User: How does a small protein grip a site where strands and loops mix greasy, aromatic and charged side chains, and where any polar group it buries needs a partner to replace water? The target is a DUF427 domain-containing protein from Alphaproteobacteria, and the binder is a 67-residue minibinder.

Target: MTAQCLDKDIKISPIKGRAHVLFDGAEIASSTKAMQLDEPGSPLRIYFPREDIQPSILEETETRTHCPYKGEAWYCTIKTLTATGTDQVWYYPDPCPLVEPIRDMLAFWGDRIEVRLSEV

Starting binder: QEIRIKLERDKKGRLFTIIMIPGPLPPDGTEPGYPTHYAAPANSEEYRELLAEVKREYPDFEFVEVR

A model of the two together, with the target as the first chain:
């Protein structure tokens, strides 16, 4: 499906300090290069560079969603030795122009996910 | 389950039809409970093609116009 990219007052900026993702109490990502996305009407989201997550815990899925401001989101399942987080990671491999800075970067959500910011 | 259709204007006043598809995933669109949104210019061939494809993919859903 080809859909148009609409305009929205989305702001993307580098985080200050270090961002962390915990899954089931264990840290699975840590980055000083993460990006903060502020979309009106939505919670603040933190996007992580792929190199700051162990690739062995991520499994691509066929789940897709679509946003008219950001494009088609692709999903991964988190699999650790002790827990599975189905479709709890998304990214945009071909984002709308408005959000180009988060291309291929990972966002995390859902049960057992905690995203934290700390000073370096 | 319901698929929702609404009209929206962009900042330049252009009218778009938004198709909102329900699901359990986070709202990476604008509406909780509707993680997937597609947009096309209102009253356009792009919209007619989009609507036909959505009806084919979700044949048992009701389509409801909303505010």
């Amino acid at each position: 499906m080809t859909a148009q990219c609409l305009d929205k007052d989305i702001k993307i900026s580098p985080i200050k300090g270090r961002a962390h993702v915990l899954f089931d109490g264990a840290e699975i990502a840590s980055s000083t290069k993460a990006m903060q996305l502020d979309e009106p009407g939505s919670p603040l989201r933190i996007y992580f560079p792929r190199e700051d997550i162990q690739p062995s815990i991520l499994e691509e899925t066929e789940t897709r969603t679509h946003c008219p401001y950001k494009g088609e989101a692709w999903y991964c399942t988190i699999k650790t030795l002790t827990a599975t987080g189905t479709d709890q990671v998304w990214y945009y491999p071909d984002p709308c122009p408005l959000v180009e800075p988060i291309r291929d970067m990972l966002a995390f959500w859902g049960d057992r996910i905690e995203v934290r910011l700390s000073e370096v | 389950q319901e698929i929702r259709i609404k009209l929206e204007r962009d900042k330049k006043g252009r009218l778009f039809t938004i198709i909102m598809i329900p699901g359990p995933l986070p709202p990476d669109g604008t509406e909780p409970g509707y993680p997937t949104h597609y947009a096309a210019p209102a009253n356009s061939e792009e919209y007619r093609e989009l609507l036909a494809e959505v009806k084919r993919e979700y044949p048992d859903f009701e389509f409801v116009e909303v505010r």

Advisor: The binder has to match both shape and chemistry. At the start, its third strand hydrogen-bonds to target His66, a loop reaches target Tyr75 and Trp90, and its helix rests against target Met1. All structures and shifts in binding here are predicted, not measured.

User: Identify the impact of Pro26Met with Pro35Ala in the binder.

Advisor: Predicted binding strength decreases. Loop residue Pro26 packs against target Trp90 and Trp109, and third-strand Pro35 against target Thr65, but the variant has no reliable pose. Losing rigid prolines may loosen this stretch, though neither change is tested alone. The start remains the working design.

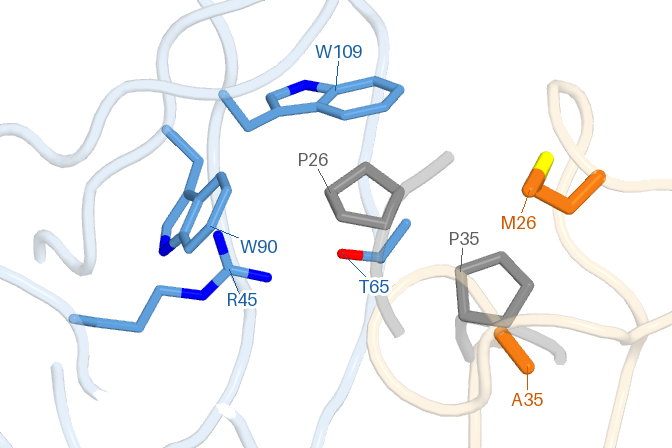
Pro26Met and Pro35Ala overlaid on the earlier pose near target Thr65, Trp90 and Trp109, with old side chains gray, new ones orange and target residues blue. Each close-up shows one of several predicted models, with close polar atoms joined by dashes; the discussion ignores those that don't recur across predictions.

User: Does Leu50Ala with Val54Ile compromise binding?

Advisor: Yes, the prediction is weaker, so both are dropped. These helix positions still touch target Met1, but binder Pro41 loses target Gln4. Reshaping the greasy patch may shift the neighboring packing.

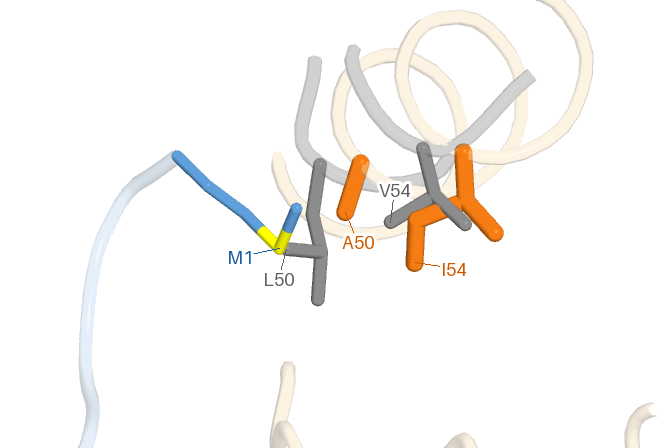
Leu50Ala and Val54Ile beside target Met1.

User: If we introduce Thr30Ile and Ala39Tyr, should we expect improvement?

Advisor: No, expect a steep decline. Loop residue Thr30 only grazes target Lys8, while third-strand Ala39 sits against target Leu6. The variant cannot be placed with confidence, perhaps because tyrosine overfills the alanine's space.

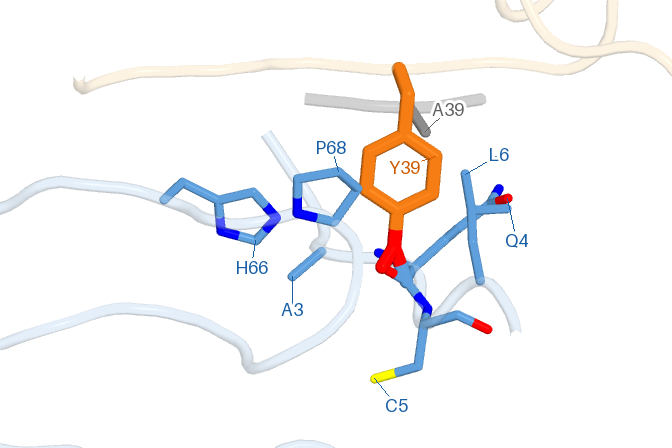
Ala39Tyr near target Gln4, Leu6 and His66.

User: Does the Phe16Trp, Leu25Lys variant bind more tightly?

Advisor: No, modelled binding is much weaker, and no dependable pose emerges. Second-strand Phe16 packs against target Leu6, and loop residue Leu25 against target Tyr75. A bulkier ring or a charge in a greasy contact could each be responsible.

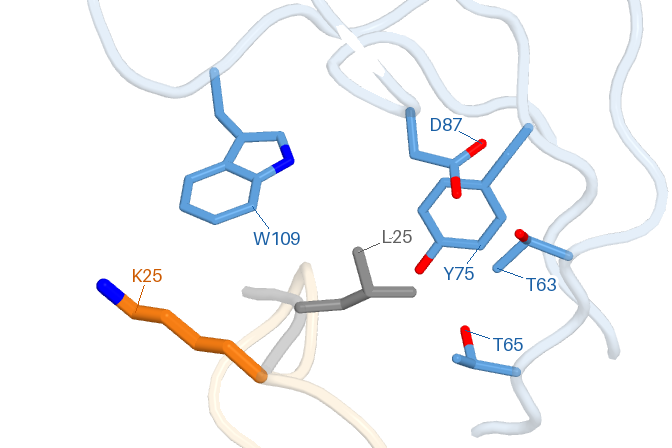
Leu25Lys near target Tyr75, Asp87 and Trp109.

User: Which direction does affinity move with Pro26Gln and His37Gly?

Advisor: Upward, in the prediction, and this becomes the working design. Gln26 keeps target Trp109 but gives up Trp90. Third-strand Gly37 retains the backbone hydrogen bonds to target His66, which need no side chain, but loses target Pro68. Binder Ile18 now reaches target Leu6 and Pro68, which may compensate.

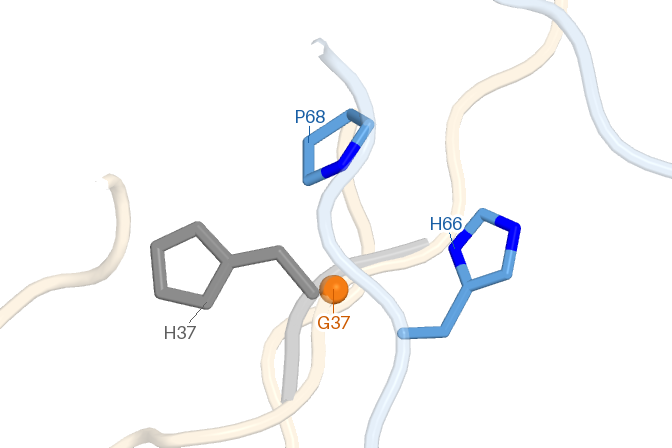
His37Gly beside target His66 and Pro68.

User: Do Leu25Ile and Thr36Tyr tend to improve or spoil binding?

Advisor: They are predicted to spoil it badly. Ile25 loses target Tyr75. On the third strand, Thr36 packs against target His66 and hydrogen-bonds to its backbone, whereas Tyr36 merely leans on target Thr65. Isoleucine's different branching and tyrosine's length may each fit poorly.

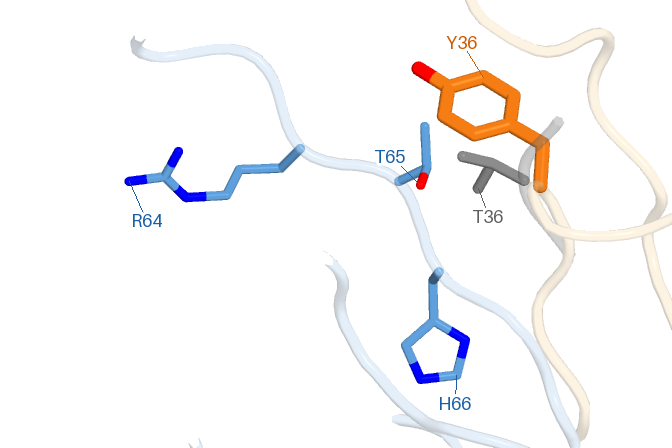
Thr36Tyr near target Arg64, Thr65 and His66.

User: What is the impact of Pro35Ser with Gly37His?

Advisor: Computed binding strength increases, and both join the working design. The restored His37 keeps the backbone bonds and takes target Pro68 back from binder Ile18. Ser35 only brushes target Thr65 and His66, while binder Glu53 gains a hydrogen bond to the backbone of target Thr2. In effect, Gln26 and Ser35 now replace two starting prolines.

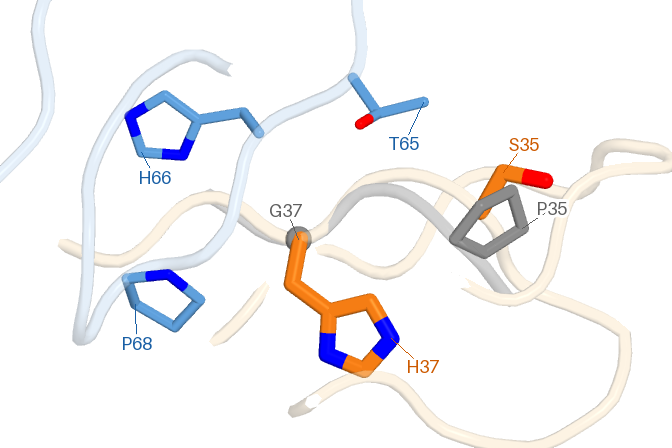
Gly37His and Pro35Ser near target Thr65, His66 and Pro68.

User: Does Glu8Leu with Phe16Leu compromise binding?

Advisor: Yes, severely, according to the prediction, which finds no trustworthy pose. First-strand Glu8 has no lasting target contact, but Phe16 covers target Gln4 and Leu6. Losing that flat ring is a plausible cause, although Glu8 could matter to the binder's own fold.

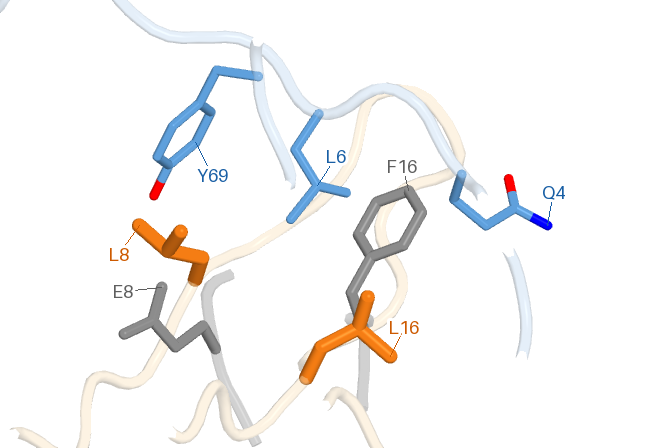
Phe16Leu and Glu8Leu with target Gln4, Leu6 and Tyr69.

User: Should we expect improvement from Asp28Gln and Tyr38Asn?

Advisor: No, expect a large decline, with no convincing pose. Loop residue Asp28 forms a salt bridge with target Arg45, packs against target Ser42 and Trp90, and bonds through its backbone to target Lys70. Third-strand Tyr38 spans target Met1, Ala3 and His66. The amides remove both a charge and a broad ring, and either loss could hurt.

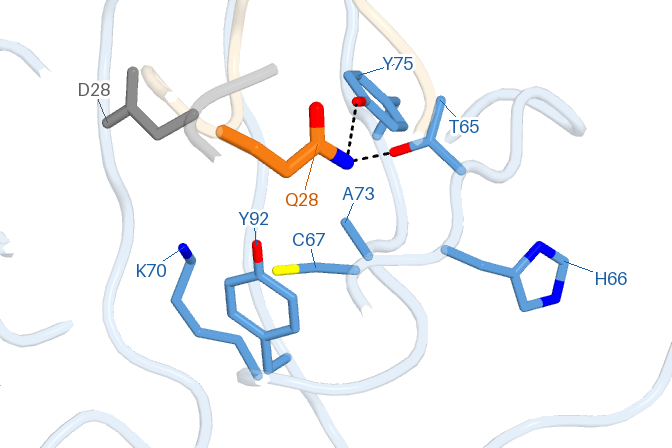
Asp28Gln near target His66, Lys70 and Tyr75.

User: Does the Asp28Trp, His37Leu variant bind more tightly?

Advisor: No, predicted binding is far weaker. Leu37 preserves the contacts with target His66 and Pro68, but Trp28 loses the salt bridge and only skims the surface. Binder Pro27 picks up target Arg45 and Trp90 while leaving Thr65. This suggests that bulk cannot replace the charge at position 28.

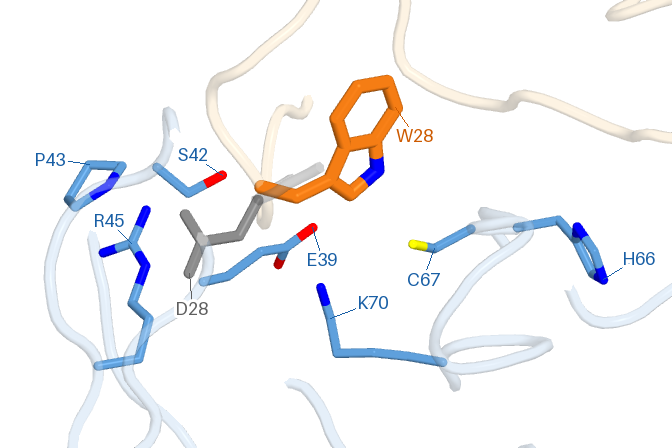
Asp28Trp near target Ser42, Arg45 and Lys70.

User: Which way does affinity move with Ala39Ser and Glu57Ile?

Advisor: Sharply downward in the model, and the binder docks differently. Ala39 pairs its backbone with target Gln4 and touches Leu6, whereas Ser39 bonds to the target's Glu114 to Leu117 stretch. Helix position 57 moves from grazing target Met1 to packing against target Asp38 and Leu44. The new contacts evidently do not make up for the old.

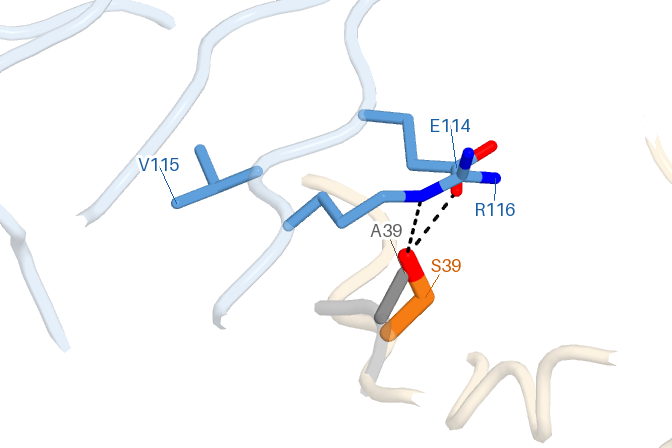
Ala39Ser near target Glu114, Val115 and Arg116, with the old binder overlaid on the new pose.

User: Do Phe16Tyr and Thr36His improve or spoil binding?

Advisor: They are predicted to improve it, and both enter the working design. Tyr16 keeps a flat ring on target Gln4 and Leu6. His36 hydrogen-bonds to the backbone of target Arg64 and packs against target Thr65 and His66. Binder Ser35 gains backbone pairing with target His66, and binder Pro27 reaches target Cys67. A compact ring that can hydrogen-bond may suit this strand, though the credit belongs to the pair.

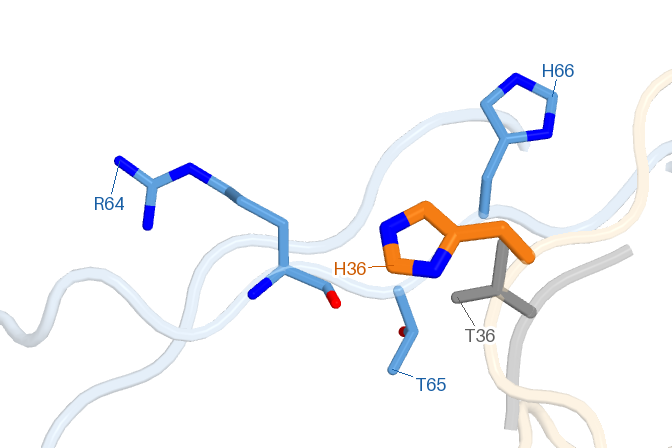
Thr36His beside target Arg64, Thr65 and His66.

User: Identify the impact of His37Tyr with Val54Ile.

Advisor: Predicted binding strength falls steeply. Tyr37 keeps target His66 and Pro68, and Ile54 keeps target Met1. Elsewhere, binder Asp28 loses its bond to target Lys70, and binder Glu57 leaves target Met1. Larger side chains may nudge the binder, but these contacts hardly explain so big a fall.

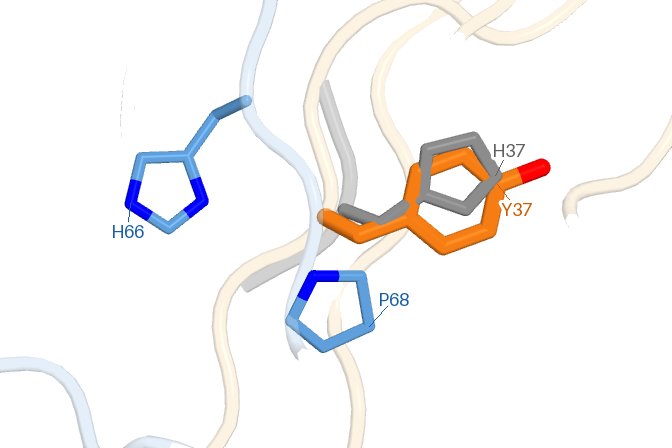
His37Tyr beside target His66 and Pro68.

User: Does Ile19Val with Thr30Phe compromise binding?

Advisor: Yes, heavily, in the prediction. Second-strand position 19 has no steady target contact either way. Thr30 touches target Cys67, and Phe30 adds target His66, but binder Pro27 loses that cysteine and binder His36 stops packing on that histidine. The ring seems to displace its neighbors.

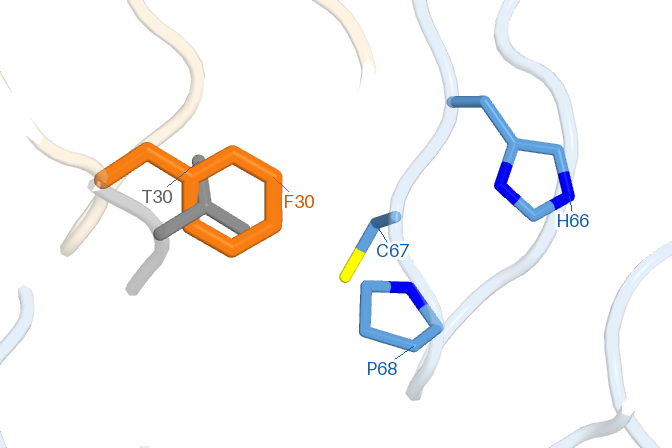
Thr30Phe near target His66, Cys67 and Pro68.

User: If we introduce Leu25Pro and His37Gly, should binding improve?

Advisor: No, expect a major decline. Pro25 gives up leucine's packing against target Tyr75 and Trp109, and Gly37 keeps its backbone bonds but loses target Pro68. Binder Pro27 also leaves target Thr65 and Cys67. New contacts from binder Lys11 and Gln26 apparently cannot offset these losses.

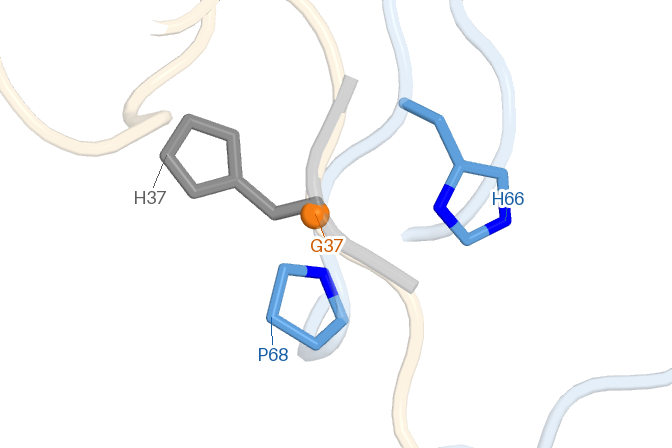
His37Gly next to target His66 and Pro68.

User: Does the Gly29Ser, Thr30Phe variant bind more tightly?

Advisor: No, computed binding is much weaker. Loop residue Gly29 bonds through its backbone to target Ser42, and serine loses that link. Phe30 lies against target Gly41 instead of Cys67, binder Pro27 changes partners, and binder Asp28 loses target Lys70. The loop may need glycine's freedom, a smaller residue at 30, or both.

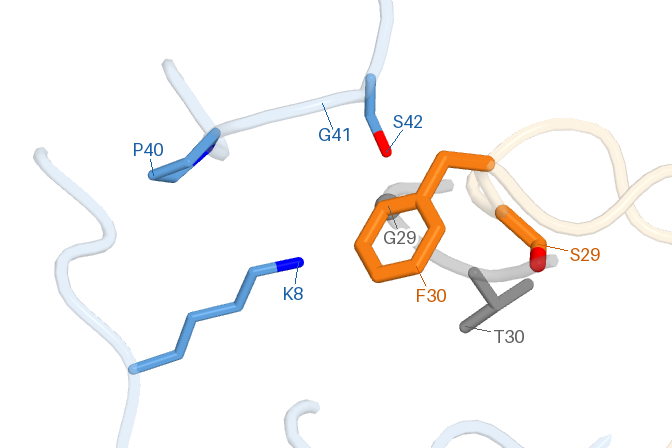
Thr30Phe and Gly29Ser near target Lys8, Gly41 and Ser42, with the old binder overlaid on the new pose.

User: Which direction does affinity take with Thr17Ser and His37Gly?

Advisor: Far downward, as predicted. Second-strand position 17 makes no stable target contact before or after. Gly37 again loses target Pro68, while binder Pro27 leaves target Cys67 and binder Asp28 packs less against target Arg45 and Trp90. Glycine was part of an earlier gain, so its effect may depend on its neighbors.

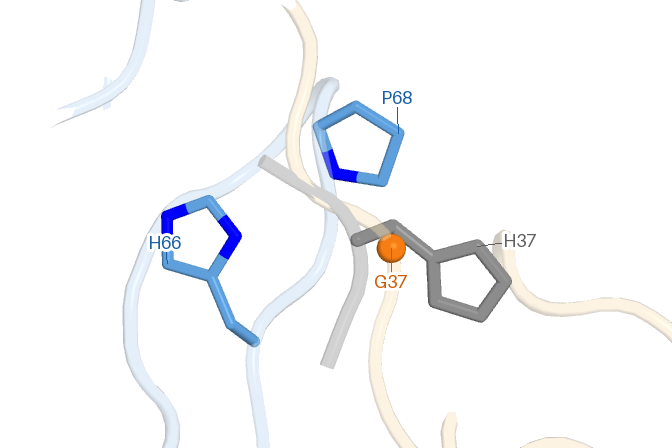
His37Gly with target His66 and Pro68.

User: Do Thr30Phe and Asn43Gly tend to improve or spoil binding?

Advisor: They spoil predicted binding considerably. Loop position 43 has no persistent target contact in either form. Phe30 covers target His66 and Cys67, but binder Pro27 loses the cysteine, and binder Asp28 loses target Lys70 and Trp90 while gaining Pro43. Phenylalanine again appears to disturb the loop, though it is never tested alone.

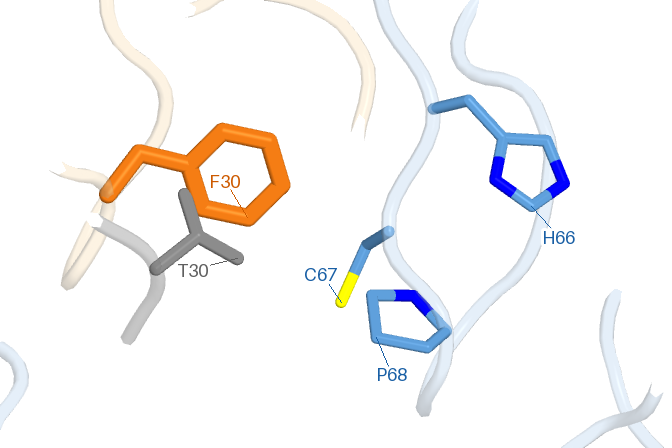
Thr30Phe beside target His66, Cys67 and Pro68.

User: What is the impact of His37Gly with Tyr58His?

Advisor: Modelled binding strength drops greatly. Gly37 gives up target Pro68, and loop position 58 loses its faint touch on target Met1. Binder Gly29 loses its bond to target Ser42, and binder Asp10 approaches target Asp7, where like charges may repel. Neither change is kept.

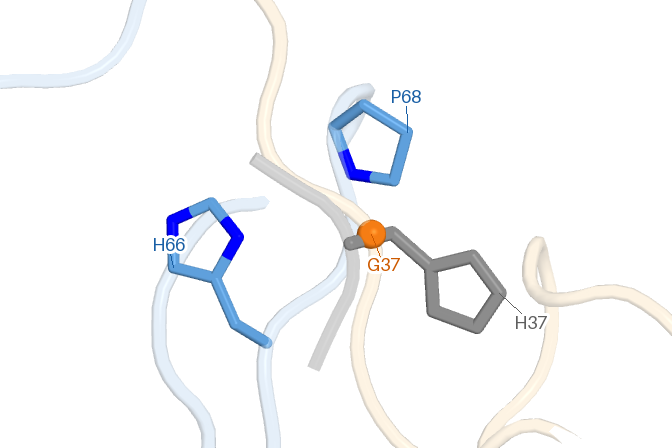
His37Gly near target His66 and Pro68.

User: Which design comes out best?

Advisor: The working design carrying Phe16Tyr, Pro26Gln, Pro35Ser and Thr36His. It is predicted to bind far better than the start, with a confidently modelled interface.

Best design: QEIRIKLERDKKGRLYTIIMIPGPLQPDGTEPGYSHHYAAPANSEEYRELLAEVKREYPDFEFVEVR

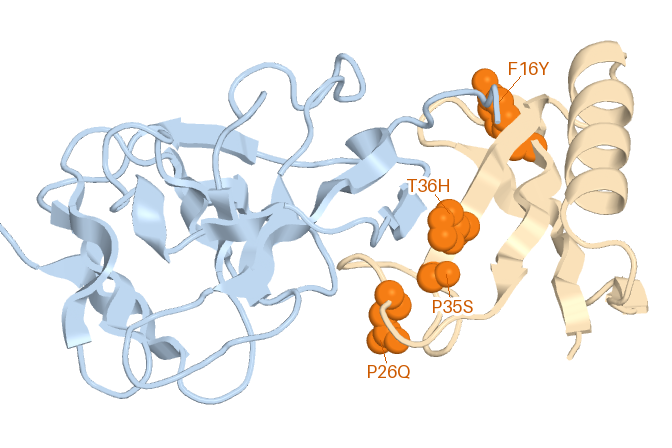
The whole final complex, with the target pale blue, the binder pale orange and side chains that differ from the start as orange spheres.

User: What does this target want from a binder?

Advisor: The predictions favor a strand whose backbone pairs with target His66 through binder positions 35 and 37, and with target Gln4 through 39. Along it, they favor serine at 35, histidine at 36 to reach the backbone of target Arg64, histidine at 37 against target Pro68, tyrosine at 38 and a small alanine at 39. Tyr16 and Ile18 cover target Leu6, while the helix, including Leu50 and Val54, cradles target Met1.

In the binder's loop, they favor leucine at 25 against target Tyr75 and Trp109, Pro27 against target Thr65 to Cys67, a negative charge at 28 for target Arg45, glycine at 29 and a modest threonine at 30.

They argue against neutralizing Asp28, replacing Leu25, putting large rings at 30 or 39, or stripping His37 from this design. Because the changes come in pairs, each of these preferences is an inference.